The target was a four-helix bundle protein from bacteria of the candidate phyla. Its site ran along charged and polar helices, with a loop phenylalanine at one end and a leucine patch toward the other.

Target sequence: MTTKNKDLYGFRFRDWDIYKDAVKFRNYINGLCKKFPDEEKFSLTSQTKRACNSILLNIAEGANKNSDKDMRLYINRAQTSLDEVVACLDCAIEDEYINKTEHEESLSRASELAKQLRGFSKHLASATG

Starting minibinder, 63 residues: MIEDYDENDPEIQAFRRMMAEERAQLEQLVELDPDNEELQAELNKDPDEEFEEFLKWLKRKRQ

Here is the predicted structure of the unmutated complex.
Amino acid sequence: MTTKNKDLYGFRFRDWDIYKDAVKFRNYINGLCKKFPDEEKFSLTSQTKRACNSILLNIAEGANKNSDKDMRLYINRAQTSLDEVVACLDCAIEDEYINKTEHEESLSRASELAKQLRGFSKHLASATG
Amino acid sequence: MIEDYDENDPEIQAFRRMMAEERAQLEQLVELDPDNEELQAELNKDPDEEFEEFLKWLKRKRQ
């Protein structure tokens, strides 16, 4: 895991690769949600966006924990939120709100972020062991 | 400013919980990234306008 400790005022998790990539993922998914029809505004669209927000917030909350065990709990919650986004994207292609190319790209980005979260969680577990 | 509605309607209650969750998330995200103008715009959406849109959406769904 690569972190860069330049932030003198306490937001160094913002420099973590997993956080920066989660921000990029959220931006991508919010853009994709613009294709969802108005009928989904208060259902699938809202659910997808809130799950993306939860990824970022769980990473941030984990960064404030005193132990690797507690931090790992929040990283695992971020993984759960990412799984929810993937399920929402599966619904979106099934209902034809996005095409195959968009779905494949979104899953590729989700898979890459999932690998980073799993690697971070594994690192935390090894440090405690 | 909008048509009649029943505040005890489960769909209205669910809407209010969903919007409260989203607002709480956006407030936290803005604190983490205060220079992000897009997040600030999302937070500043008029809640009365959102509720009016929801009531229209709910009416169409129930037709």

The binder's first helix lay along target Arg50, Asn53 and Leu57, while its third helix met target Phe42. Every structure and outcome here reflects a computed view of the interface, and none was measured in a lab. Each variant was built on and compared with the reference, the best design up to that point.

Q28M/L29F changed binder Gln28, which rested on target Leu57, and binder Leu29, which touched target Asn53, Leu56 and Leu57. The variant scored far below the reference. Both new residues kept those partners, so the contacts did not explain the loss, and neither swap could be singled out.

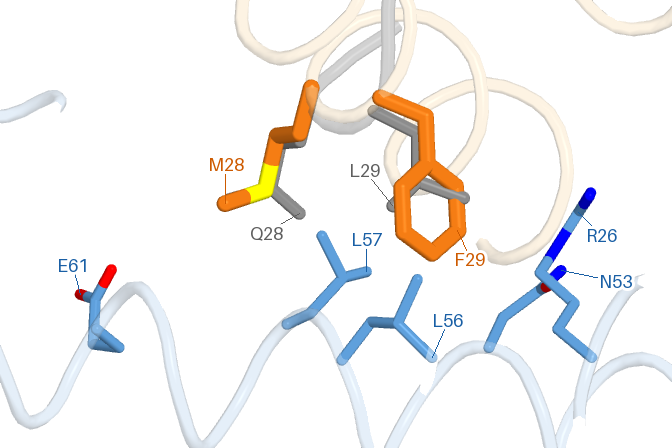
Q28M/L29F near target Asn53, Leu56 and Leu57, with old side chains gray, new ones orange and target residues blue. In every panel, a dashed line is a polar contact in that particular model; only those that persist from model to model count as bonds in the text.

W57I replaced a third-helix tryptophan that lay against target Glu39 and Phe42 and hydrogen-bonded to the Glu39 backbone. It ranked higher and became the reference. Isoleucine lost the hydrogen bond but kept both neighbours, and binder Met19 and Glu50 now reached target Phe42. The smaller side chain may have let the binder close around that ring.

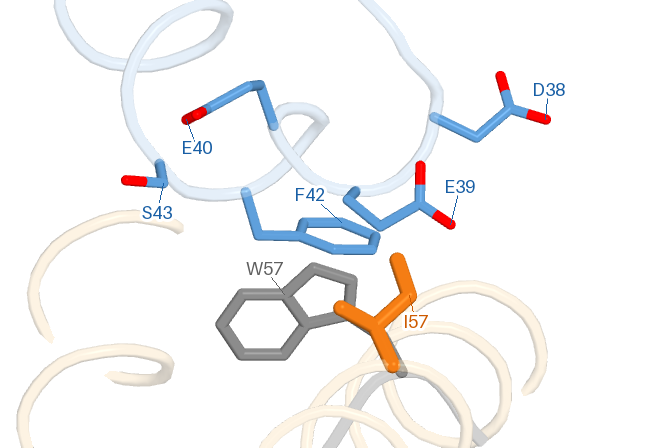
W57I beside target Glu39 and Phe42.

L26E/L29Y altered binder Leu26, which grazed target Arg26 and Asn53, and binder Leu29 on the leucine patch. The predicted loss was large. No reliable binding pose emerged, leaving it unclear whether the charge, the bulky ring or both were responsible.

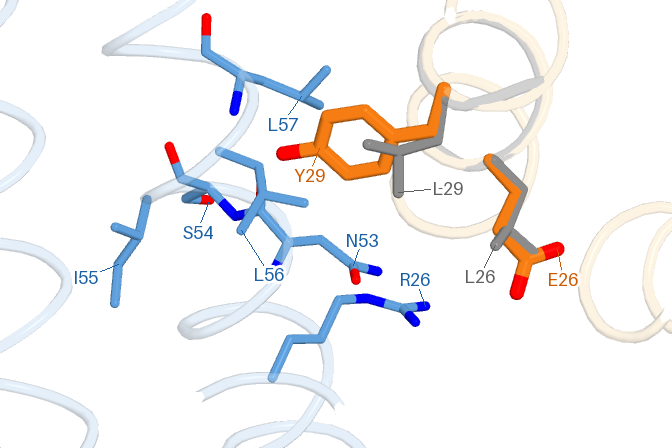
L26E/L29Y overlaid on the earlier pose, near target Arg26, Asn53 and Leu57.

L29W changed only the leucine facing target Asn53, Leu56 and Leu57. It was predicted to be highly damaging. Tryptophan kept the two leucines but lost Asn53, and binder Glu21 and Gln25 no longer packed against target Arg50. The large ring probably displaced the first helix.

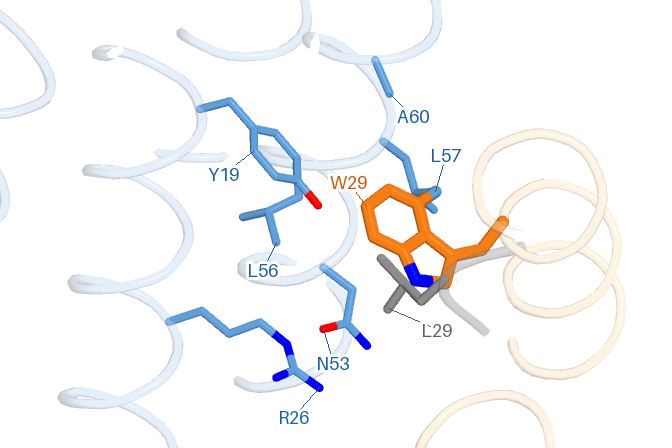
L29W among target Asn53, Leu56 and Leu57.

I57Y put tyrosine where isoleucine had touched target Glu39 and Phe42. This variant ranked far lower. Tyrosine contacted only Phe42, and binder Met19 and Glu50 lost their hold on that ring, suggesting that an aromatic side chain here obstructed the surrounding packing.

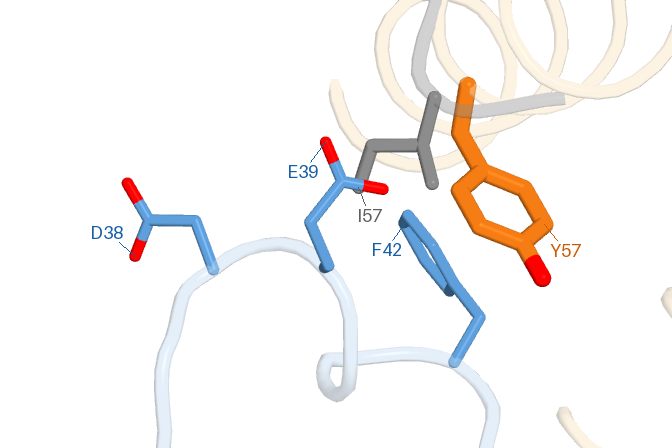
I57Y with target Asp38, Glu39 and Phe42.

L26M/L39A swapped two binder leucines that brushed target Arg26, the first also grazing target Asn53. The pair was predicted to be tolerated, and the reference stood. Methionine stayed marginal and alanine made no steady contact. Binder Glu38 gained polar bonds to target Arg26 and Asn30, perhaps offsetting contacts lost at target Arg50.

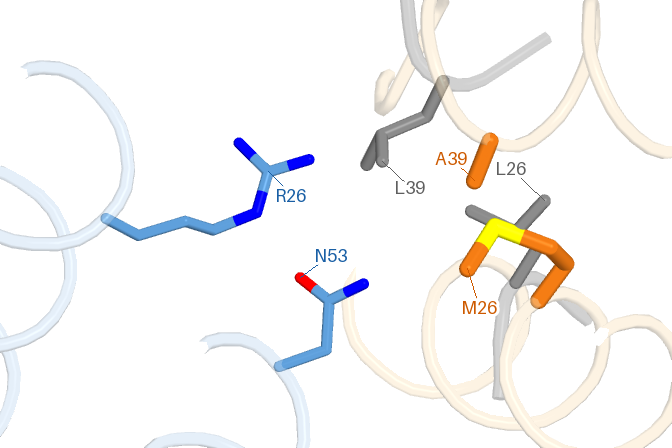
L26M/L39A near target Arg26 and Asn53.

Q25D shortened a first-helix glutamine that hydrogen-bonded to target Asn53, Ser54 and the Arg50 backbone, and also touched target Leu57. The swap was expected to reduce affinity. Aspartate retained only the Leu57 contact, probably because it lacked both the reach and the hydrogen-bond donor of glutamine's amide.

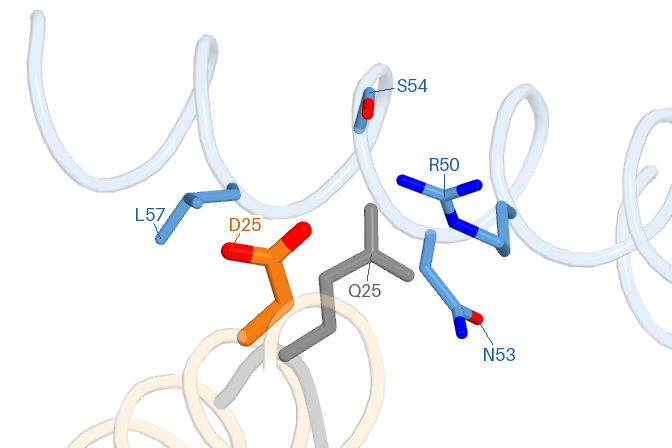
Q25D facing target Arg50, Asn53, Ser54 and Leu57.

R60Y replaced a third-helix arginine that had no steady target contact in the reference. It scored about the same and was not kept. Tyrosine found no partner either, so the position seemed peripheral, although binder Lys61 gained a hydrogen bond to the backbone of target Glu39.

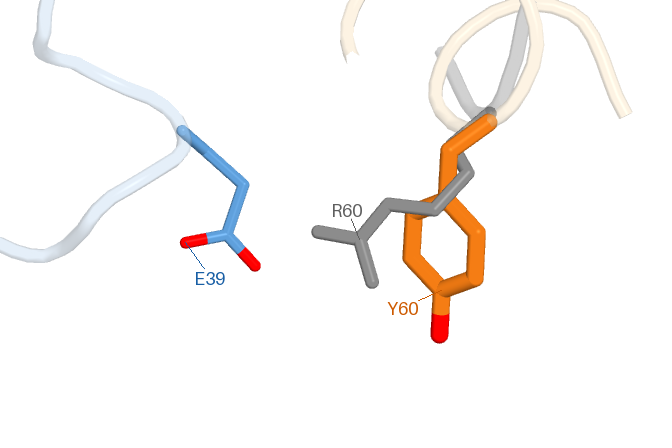
R60Y near target Glu39.

E22L removed the charge from a first-helix residue lying against target Arg50. It brought a predicted gain and was carried forward. Leucine spanned target Ser46, Lys49 and Arg50, though binder Glu50 lost its salt bridge to target Lys41. Lysine and arginine have long nonpolar stems, which likely gave leucine a suitable surface.

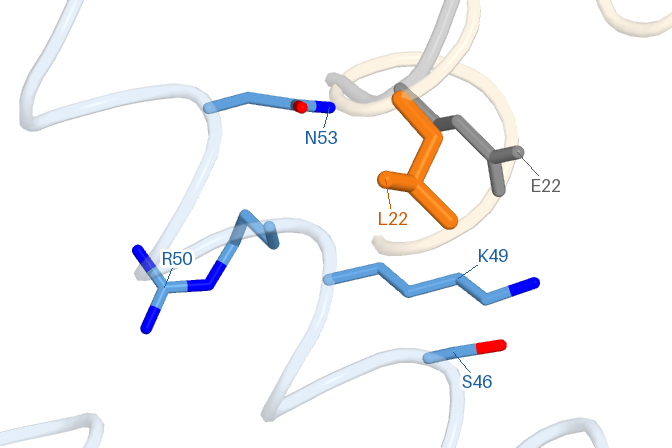
E22L against target Ser46, Lys49 and Arg50.

M18H/E53D changed binder Met18, which touched target Ser46, Gln47 and Arg50, and binder Glu53, which salt-bridged target Lys41 and packed against it and Phe42. The variant scored below the reference. Histidine reached only Arg50, while aspartate kept the salt bridge and the Phe42 contact. Either swap could have contributed.

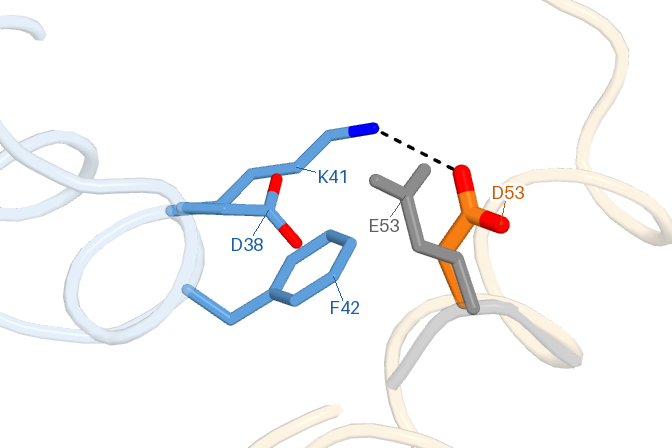
E53D, from the paired swap, near target Asp38, Lys41 and Phe42.

E53D alone shortened the same glutamate beside target Lys41 and Phe42. It ranked level with the reference and was not adopted. The salt bridge and ring contact again survived, which pointed to histidine, alone or in combination, as the source of the preceding loss.

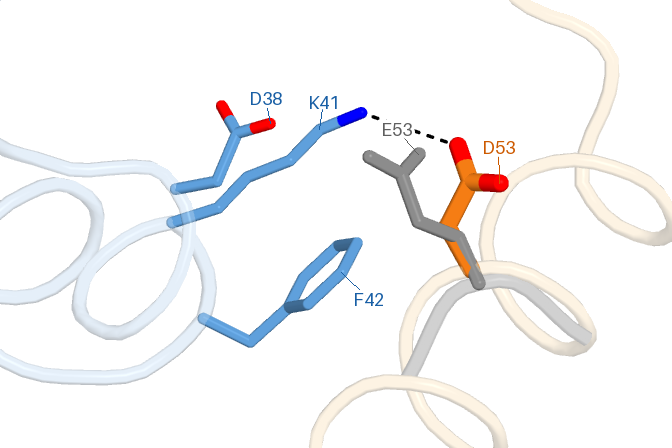
E53D alone, near target Asp38, Lys41 and Phe42.

M18N put a small amide in place of the methionine spanning target Ser46, Gln47 and Arg50. It was predicted to be tolerated, but methionine stayed. Like histidine, asparagine touched only Arg50, so lost contacts alone did not explain the histidine variant; the ring's shape may have mattered.

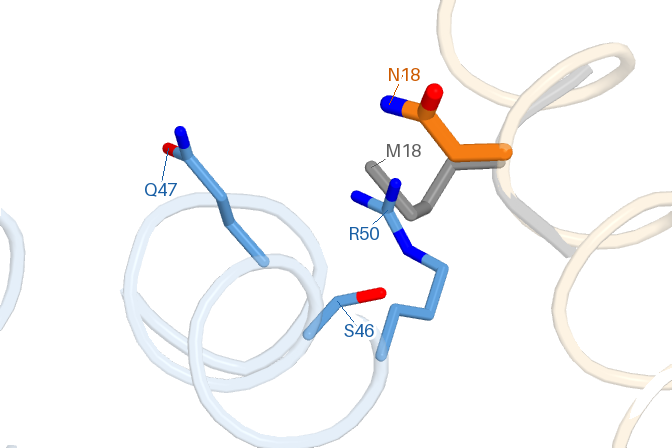
M18N beside target Ser46, Gln47 and Arg50.

L29N/L39W changed binder Leu29 on the leucine patch and binder Leu39, at the fringe of target Arg26. The variant ranked much lower. Asparagine only skimmed target Asn53 and Leu57, while tryptophan reached target Asn53 and Leu56, and binder Gln25 lost its hydrogen bond to Asn53. Weaker nonpolar packing, an intruding ring or both could account for this.

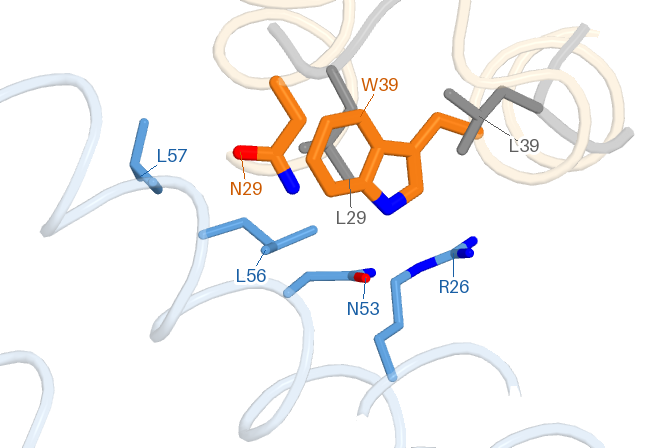
L29N/L39W near target Arg26, Asn53, Leu56 and Leu57.

E21M/I57E replaced binder Glu21, salt-bridged to target Arg50, and binder Ile57, which met target Glu39 and Phe42. Together they were expected to reduce affinity sharply. Methionine touched Arg50 without the bridge, and the new glutamate lost Phe42 while sitting against the like-charged Glu39. Both changes were plausibly costly, but their effects were not separated.

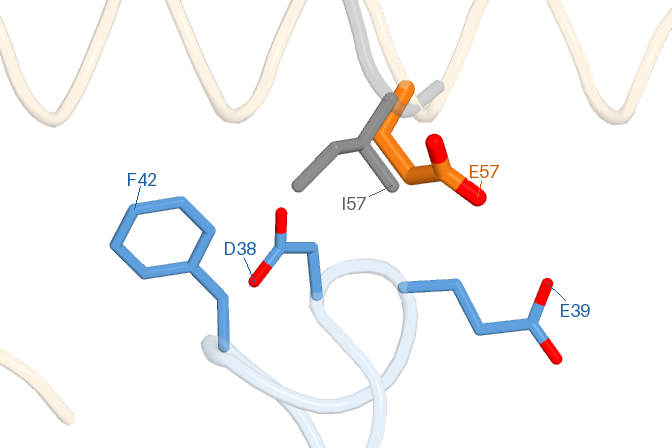
I57E beside target Asp38, Glu39 and Phe42.

F15V/Q25R altered binder Phe15, which leaned on target Phe42, and binder Gln25, with its hydrogen bonds to target Arg50, Asn53 and Ser54. It scored far below the reference. The binder could not be placed with confidence, so no particular contact could be blamed.

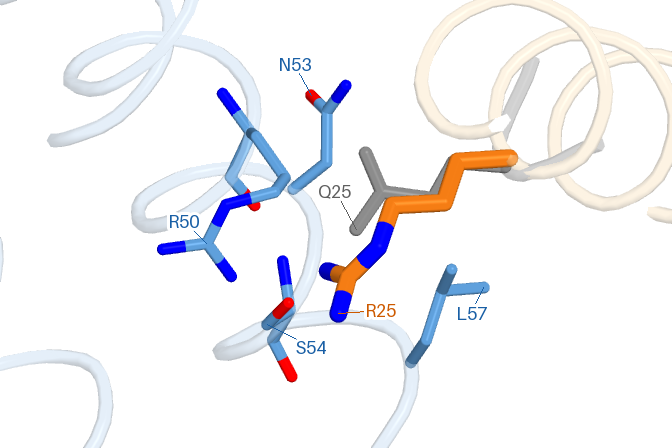
Q25R overlaid on the earlier pose, near target Arg50, Asn53 and Ser54.

F15Y added a hydroxyl to the first-helix ring touching target Phe42. The ranking was essentially unchanged, and the reference stood. Tyrosine held the same contact, apparently serving as well as phenylalanine.

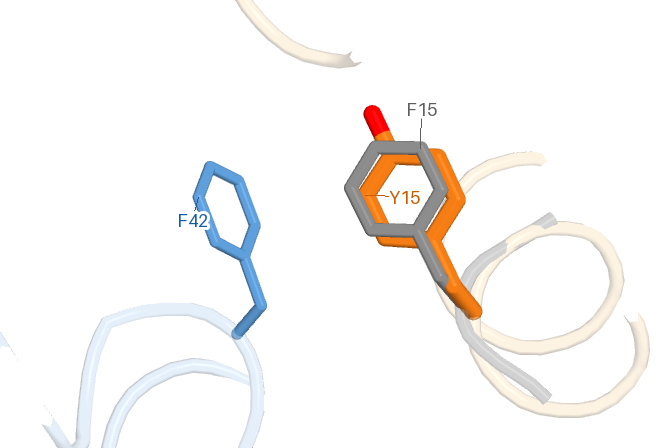
F15Y next to target Phe42.

I57A trimmed the side chain resting on target Glu39 and Phe42. A large predicted loss followed. Alanine made no lasting target contact and was presumably too short to fill the space.

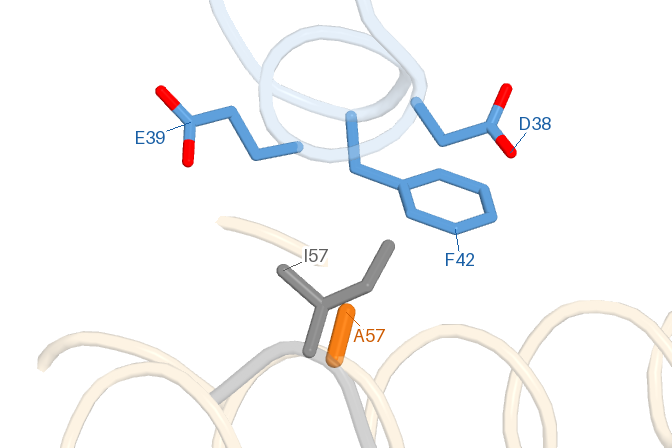
I57A near target Asp38, Glu39 and Phe42.

F54I exchanged a third-helix ring that contacted target Phe42 for a branched side chain. It was predicted to be severely damaging. Isoleucine still touched Phe42, so the contacts offered no explanation, though a broad aromatic face may have fitted better.

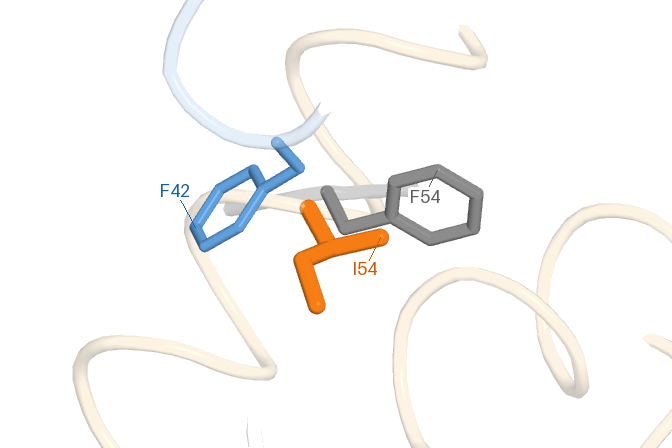
F54I next to target Phe42.

F15Y/L26Y placed tyrosines at binder Phe15, against target Phe42, and binder Leu26, which grazed target Arg26 and Asn53. The variant scored above the reference and replaced it. Binder Tyr15 kept its partner, while binder Tyr26 lightly touched target Arg26, Lys49 and Asn53. Binder Glu38 and Glu50 gained salt bridges to target Arg26 and Lys41, respectively. Since F15Y alone was neutral, L26Y or the pairing likely supplied the gain, perhaps indirectly.

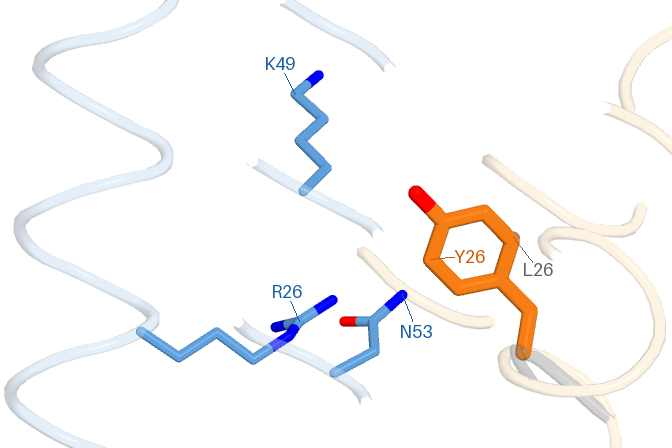
L26Y near target Arg26, Lys49 and Asn53.

The best design overall carried F15Y/E22L/L26Y/W57I and ranked far higher than the start, with a confidently predicted interface.

Final sequence: MIEDYDENDPEIQAYRRMMAELRAQYEQLVELDPDNEELQAELNKDPDEEFEEFLKILKRKRQ

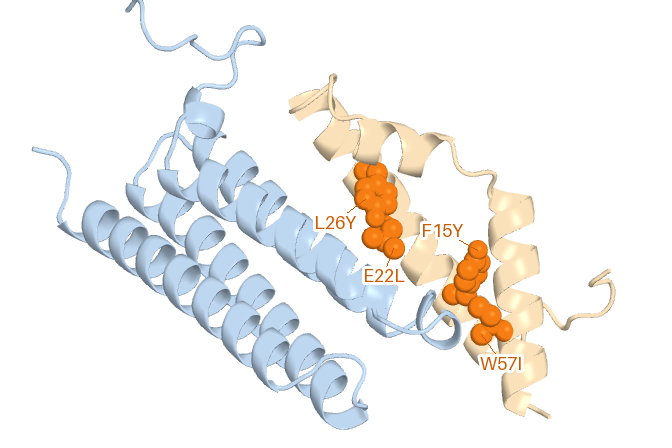
The final complex, with the target pale blue, the binder pale orange and side chains changed from the start as orange spheres.

Taken together, the predictions favored a binder that enclosed target Phe42, using phenylalanine or tyrosine at binder position 15, phenylalanine at 54 and isoleucine at 57. Along the first helix they favored leucine at 22 against target Lys49 and Arg50, glutamine at 25 for hydrogen bonds, and leucine at 29 on target Leu56 and Leu57. Tyrosine at 26 was advantageous alongside binder Tyr15. Acidic binder residues paired with target Arg14, Arg26, Lys41 and Arg50, while binder positions 18, 53 and 60 allowed some variation. The choices to avoid were aromatic rings or alanine at 57, isoleucine at 54, aspartate at 25 and tryptophan at 29. Other aromatic or polar residues at 29, glutamate at 57 and histidine at 18 also looked unfavorable, though only on the evidence of paired swaps.